The binding site on this PF09986 family protein from Peptostreptococcaceae poses a mixed chemical problem. Its helices expose leucine and isoleucine beside both acidic and basic side chains, so a partner has to cover greasy surface without stranding charges or crowding like charges together.

The target sequence, possibly one domain of the protein: MKKPKKLFDKKVICPNCHTEFTTKKPISSRLRILESETDGHRIYKDTSPYLYDMNVCPICGMAFDEKLNNTLYEEDIAKLINYFSNVKDYSHYCEERKIDDAIRISRLALLIADIIDEPHTLKGVQNLKTSWLYREKGDIQNEQKYLTASKIEFEEAFESEDFEYFGLKTHVLYNILSETCRKLDLYEDAAKYYSKLFRCATTPTYMKQKAQNNWLDYNSRE

The starting minibinder, the first baseline: DEKFKILFYFFLGKALKYAKKYNASKELIEEAYEFFESALNSKKSQLDALLDVIFYLKEFRVKIFQ

The predicted pose of the binder on its target:
Amino acid sequence: MKKPKKLFDKKVICPNCHTEFTTKKPISSRLRILESETDGHRIYKDTSPYLYDMNVCPICGMAFDEKLNNTLYEEDIAKLINYFSNVKDYSHYCEERKIDDAIRISRLALLIADIIDEPHTLKGVQNLKTSWLYREKGDIQNEQKYLTASKIEFEEAFESEDFEYFGLKTHVLYNILSETCRKLDLYEDAAKYYSKLFRCATTPTYMKQKAQNNWLDYNSRE
Amino acid sequence: DEKFKILFYFFLGKALKYAKKYNASKELIEEAYEFFESALNSKKSQLDALLDVIFYLKEFRVKIFQ
Repeated sequence: MKKPKKLFDKKVICPNCHTEFTTKKPISSRLRILESETDGHRIYKDTSPYLYDMNVCPICGMAFDEKLNNTLYEEDIAKLINYFSNVKDYSHYCEERKIDDAIRISRLALLIADIIDEPHTLKGVQNLKTSWLYREKGDIQNEQKYLTASKIEFEEAFESEDFEYFGLKTHVLYNILSETCRKLDLYEDAAKYYSKLFRCATTPTYMKQKAQNNWLDYNSRE
Repeated sequence: DEKFKILFYFFLGKALKYAKKYNASKELIEEAYEFFESALNSKKSQLDALLDVIFYLKEFRVKIFQ
């Protein structure tokens, strides 16, 4: 039986060196969601699209999320080029990926994000996505590490940024933080963010209902 | 190796600038120097060492306000 193709070749432009390159991406119409987890992570049947969220330029090694559309200053770009010019083969990251490849790429993208001082909102999302890769690998310790980093970045975003400018709605962020704090067993922070989620006027009913069940279950154990 | 040190001192500089802005304690600043020195001399890969620094820097910012 022929297996239907799950990946296609997408043309992407590197934001650092401006080289056009081709990289594998999941075919969206062939992704099948089995379950949606309460922090926004989705479990897929065959191919995890999270393996392919970050691009890596095969020429200069820039790791980036094209959906975040980051602006890079030439001075910071020059520092990145000089640092990553020693990598001998970036091209294999443009092919079919295994979970460990995706984790390496995501961690490289996090380093780059801190070098170029990307917004806390975007780093919050990038750390959260990295934690999901470790969840899929079954690495609880590293999942918790990157969930913690995501929480810190999102909390800085509340204080210093217009996170809704980057497309992250307030109730979505409260939902992510409440579920992240529950998974990290941070009781007082979890109570705080669940309360904010329940009181937020834009929070959909289905989200309040799911969050209420999770909070009641968690709180009865504490 | 020299490029690795440049990035390492770049992040240390961020920590020290933030510490000065918010009047971090001398003890917390000394802790940061010890961490950065330990990470610089670590046997981890350069990527792993720099990621440890980035994670520490996030927690360092939180500690200043405790």

All structures and effects on binding here come from computer prediction, not measurement. The binder has 66 residues, and every residue numbered higher belongs to the target.

## Design 1

What happens with Lys3 to Val, Leu7 to Ala and Phe55 to Tyr? In helix 1, Lys3 hydrogen-bonds to the target's Asn82 and Ser85, and Leu7 rests on Tyr83 and Ile115. In helix 3, Phe55 lies against Lys145 and Ala149.

Result: The combination is expected to hurt greatly. Val3 loses the hydrogen bonds, Ala7 trades its partners for Phe84, and Tyr55 adds Thr148. Shrinking the helix 1 side chains may loosen the fit, but no mutation is isolated.

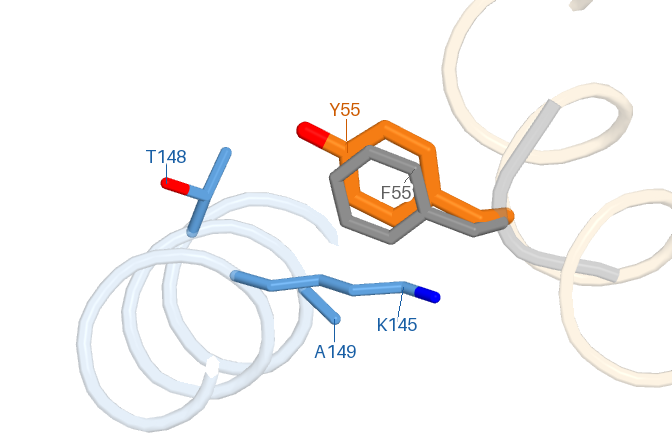
Phe55 to Tyr beside Lys145, Thr148 and Ala149, with the old side chain gray, the new one orange and target residues blue. The close-ups each come from a single predicted structure, whose polar contacts are dashed; the text counts only contacts that most of the models share.

## Design 2

What does Ile54 to Arg do? This helix 3 isoleucine packs against the target's Leu111 and Asp114.

Result: It is expected to hurt badly, and no reliable bound arrangement emerges. The added charge may be hard to accommodate among these neighbors, though the contacts cannot settle why.

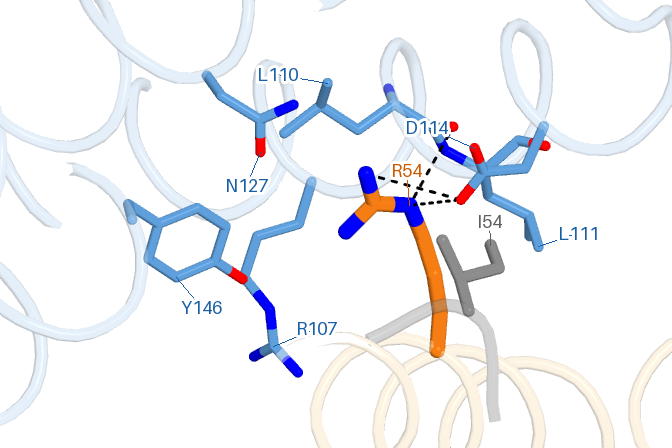
Ile54 to Arg with target residues including Leu110, Leu111 and Asp114.

## Design 3

What if Ile54 to Arg comes with Phe55 to Glu and Ile64 to Ala? Ile54 touches Leu111 and Asp114, Phe55 touches Lys145 and Ala149, and Ile64, also in helix 3, has no lasting target contact.

Result: Together they are expected to help, and all enter the baseline. The binder shifts. Arg54 lies along Leu110 and Leu111 and forms a salt bridge with Asp114, while Glu55 pairs with Arg107 and hydrogen-bonds to Tyr146. The binder's Glu59 gains a bridge to Lys145, and Lys14 loses its bridge to Asp117. Since Arg54 fares poorly alone, its companions matter. Glu55 plausibly offsets the nearby positive charge, but its effect cannot be separated from Ala64's.

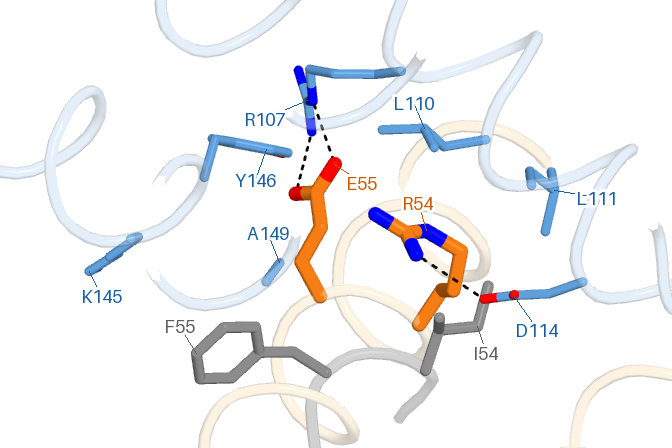
Ile54 to Arg and Phe55 to Glu with target residues including Arg107, Leu111, Asp114 and Tyr146.

## Design 4

How do Asp1 to Glu, Phe10 to Met and Arg61 to Leu fare? Asp1, in a loop, has no steady partner. Phe10 in helix 1 covers Ile115, and Arg61 in helix 3 pairs with Glu156.

Result: They are expected to hurt severely, leaving the binder without a dependable placement. Losing the salt bridge or the aromatic cover could be responsible.

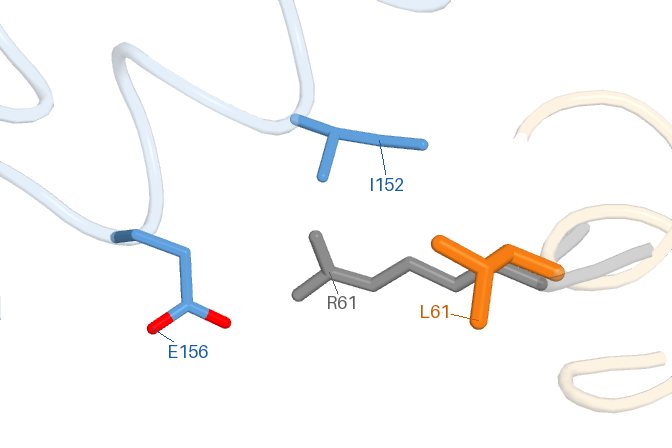
Arg61 to Leu, laid onto the baseline's pose, near Ile152 and Glu156.

## Design 5

What about Leu47 to Gln, Leu51 to Glu and Glu55 to Ala, all in helix 3? Leu47 touches Leu108, Leu51 rests on Arg107 and Leu111, and Glu55 engages Arg107 and Tyr146.

Result: This set is expected to hurt greatly, and the complex cannot be placed with confidence. Polar groups probably suit the target's leucines poorly, and alanine cannot pair with Arg107, but the individual costs are unknown.

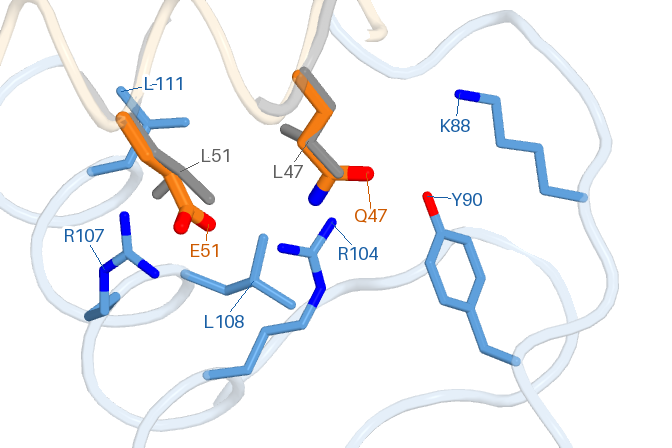
Leu51 to Glu and Leu47 to Gln, laid onto the baseline's pose, with target residues including Arg107, Leu108 and Leu111.

## Design 6

Does Ser42 to Ala matter? This loop serine has no regular contact with the target.

Result: It is expected to make little difference, and the baseline stands. Ala42 also stays clear of the target, which likely explains the tolerance.

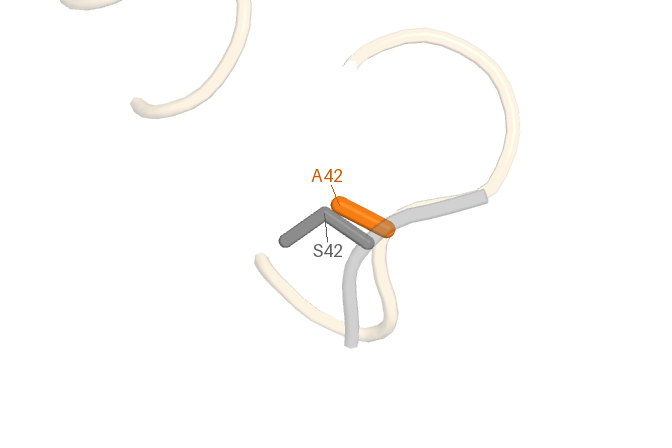
Ser42 to Ala, with no target residue close enough to draw.

## Design 7

What follows from Arg54 to Met? The arginine lies along Leu110 and Leu111 and pairs with Asp114.

Result: Predicted binding is about the same, so Arg54 stays. Met54 packs against Arg107 and both leucines, the binder shifts, and its Lys14 regains Asp117. Here the salt bridge at position 54 seems dispensable, perhaps because packing and rearranged contacts compensate.

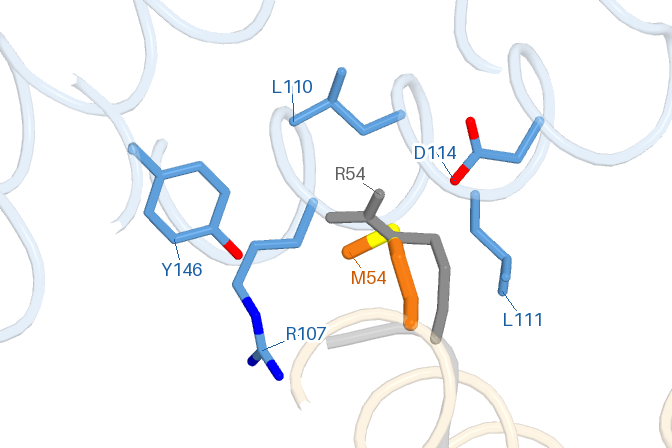
Arg54 to Met with target residues including Arg107, Leu110, Leu111 and Asp114.

## Design 8

How does Asp48 to Thr fare? In the baseline, this helix 3 aspartate pairs with the target's Arg104.

Result: The mutation is expected to hurt heavily, with no trustworthy bound structure. Threonine is neutral and branched, so it probably cannot replace a carboxylate facing arginine.

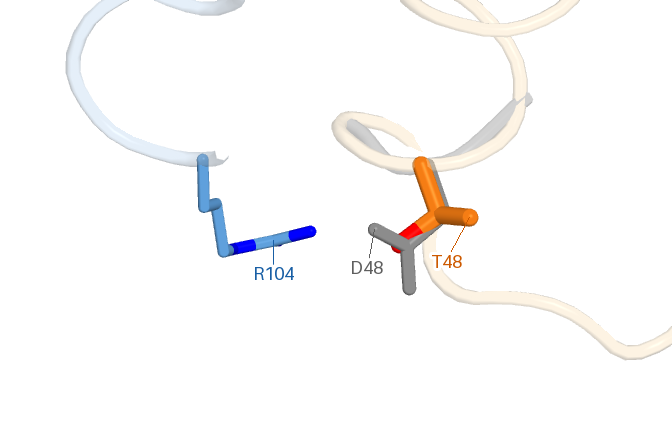
Asp48 to Thr, laid onto the baseline's pose, beside Arg104.

## Design 9

What does Glu59 to Arg do? Glu59, in helix 3, lies against Lys145 and forms a salt bridge with it.

Result: Reversing the charge is expected to hurt greatly, and no convincing pose remains. A likely reason is that attraction to Lys145 turns into repulsion.

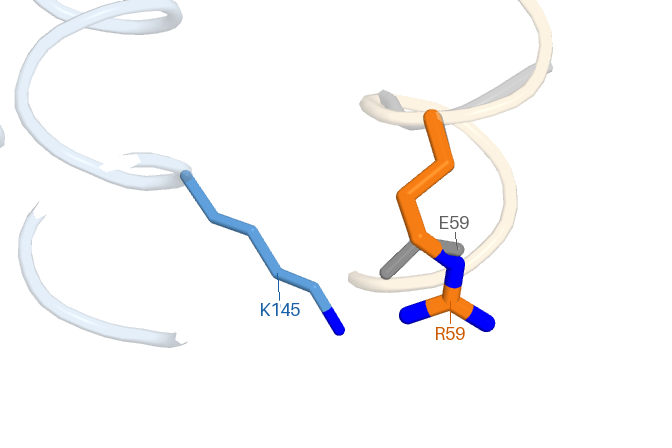
Glu59 to Arg, laid onto the baseline's pose, beside Lys145.

## Design 10

And Phe65 to Arg? This phenylalanine, at the end of helix 3, makes no lasting target contact.

Result: It is expected to help, and Arg65 joins the baseline. It lies against Ile152 and pairs with Glu155, while the binder's Lys21 gains a bridge to Glu156. Lys58 moves from Asp114 to Tyr146 and Ala149, and Glu59 loses its bridge to Lys145. An idle side chain now reaches the site's acidic edge, which probably outweighs those losses.

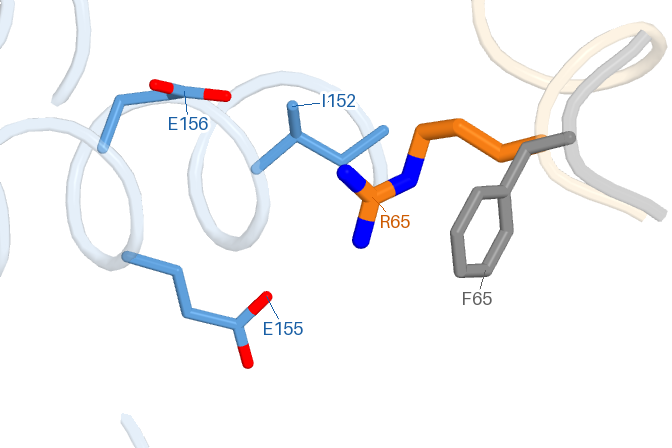
Phe65 to Arg near Ile152, Glu155 and Glu156.

## Design 11

What comes of Asp48 to Glu? The aspartate still pairs with Arg104.

Result: The longer acid is expected to hurt, and Asp48 stays. Glu48 keeps the salt bridge, so the contacts do not explain the decline. Together with the threonine variant, this suggests that both charge and length matter.

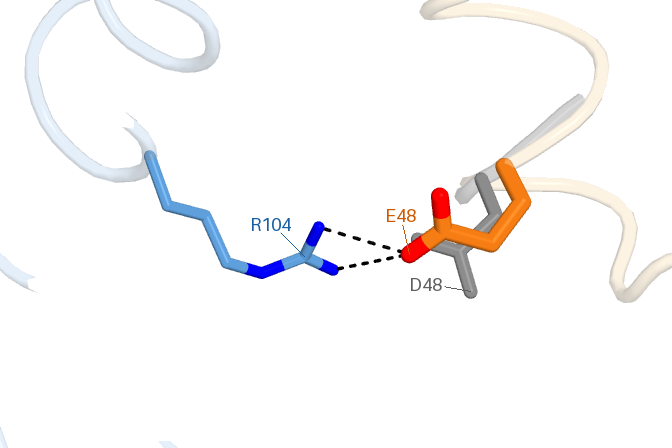
Asp48 to Glu beside Arg104.

## Design 12

What is the effect of Lys21 to Asn? This helix 1 lysine forms a salt bridge with Glu156.

Result: Asparagine is expected to hurt. It finds no steady partner, and the binder's Leu50 loses touch with Leu111. A short, neutral side chain apparently cannot hold the acidic edge.

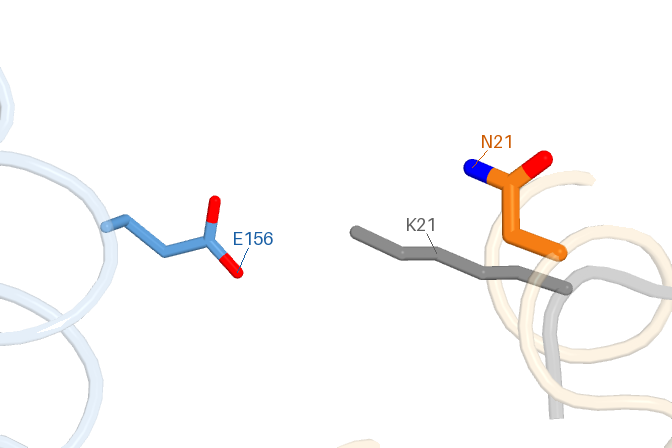
Lys21 to Asn near Glu156.

## Design 13

How does Lys58 to Arg fare? The lysine, in helix 3, packs against Tyr146 and Ala149.

Result: This mutation is expected to help and is carried forward. Arg58 keeps those contacts, hydrogen-bonds to Tyr146 and lies against Lys145. Its broad guanidinium group seems to gain enough from bonding and packing to offset the like charge nearby.

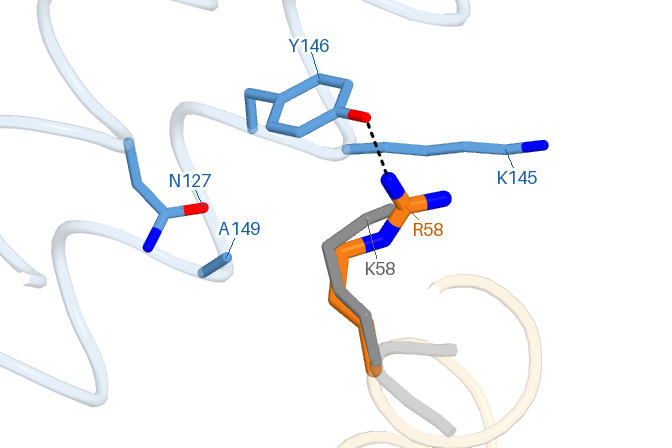
Lys58 to Arg among Asn127, Lys145, Tyr146 and Ala149.

## Design 14

What about Lys21 to Arg? The lysine's partner remains Glu156.

Result: No real change in binding is expected, so Lys21 stays. Arg21 preserves the bridge, though the binder's Leu47 and Leu51 slip off Leu108. Either long, positive side chain appears to serve.

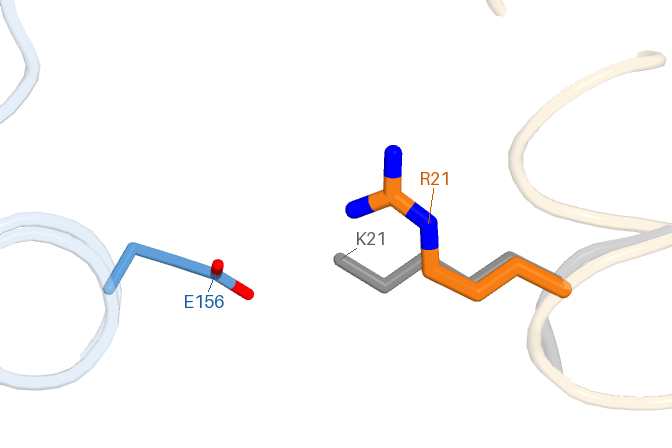
Lys21 to Arg beside Glu156.

## Design 15

What happens with Phe4 to Leu, Leu7 to Lys and Lys14 to Ile in helix 1? Phe4 grazes Asn86, Leu7 packs against Asn82, Tyr83 and Ile115, and Lys14 only brushes Asp114 and Asp117.

Result: The trio is expected to hurt. Leu4 and Ile14 have no steady partners. Lys7 hydrogen-bonds to the backbone of Asn82 and Tyr83 but leaves Ile115, and helix 3 loses Leu108. Reduced nonpolar packing is a plausible cause, though no single mutation can be blamed.

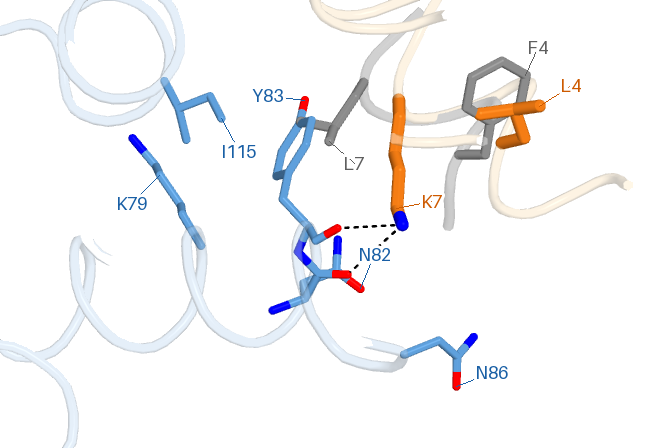
Leu7 to Lys and Phe4 to Leu with target residues including Asn82, Tyr83, Asn86 and Ile115.

## Design 16

How do Lys3 to Ile, Lys21 to Arg and Tyr22 to Phe fare, all in helix 1? Lys3 rests on Asn82, Lys21 pairs with Glu156, and Tyr22 just grazes Glu156.

Result: They are expected to hurt. Ile3 and Arg21 keep the same partners, while Phe22 has none. Arg21 is neutral on its own, which points toward the other mutations, but the contacts offer little explanation.

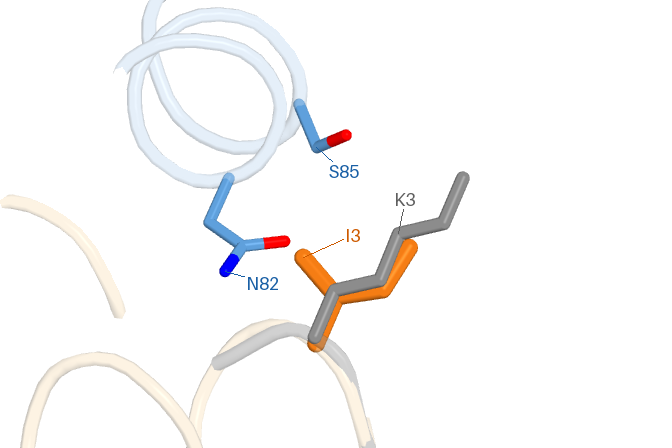
Lys3 to Ile near Asn82 and Ser85.

## What the target asks of a binder

Design 13 is the best overall, with a confidently modelled interface and far better predicted binding than the start. It carries Ile54 to Arg, Phe55 to Glu, Lys58 to Arg, Ile64 to Ala and Phe65 to Arg.

Its sequence: DEKFKILFYFFLGKALKYAKKYNASKELIEEAYEFFESALNSKKSQLDALLDVREYLREFRVKARQ

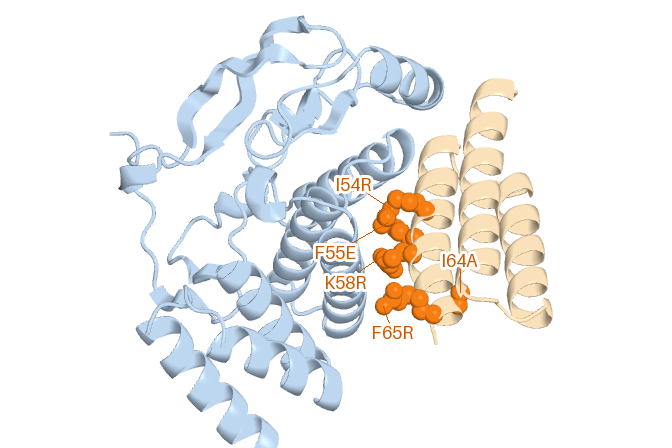
The final complex, with the target pale blue, the binder pale orange and side chains that differ from the start as orange spheres.

The predictions favor a nonpolar center, with binder Leu7, Phe10, Phe11, Leu47, Leu50 and Leu51 covering the target's Tyr83, Leu108, Leu111 and Ile115, although none is tested alone. Position 54 accepts arginine or methionine once Glu55 and Ala64 are present.

Around that center, they favor matched charges. Asp48 faces Arg104 and Glu55 faces Arg107, while Arg61, Arg65 and lysine or arginine at 21 meet the acidic edge of Glu153, Glu155 and Glu156. Arginine suits position 58, where it can hydrogen-bond to Tyr146.

They disfavor threonine or even glutamate at 48, arginine at 59, a short neutral residue at 21, Arg54 without its companions, and combinations that shrink the central nonpolar side chains or make them polar.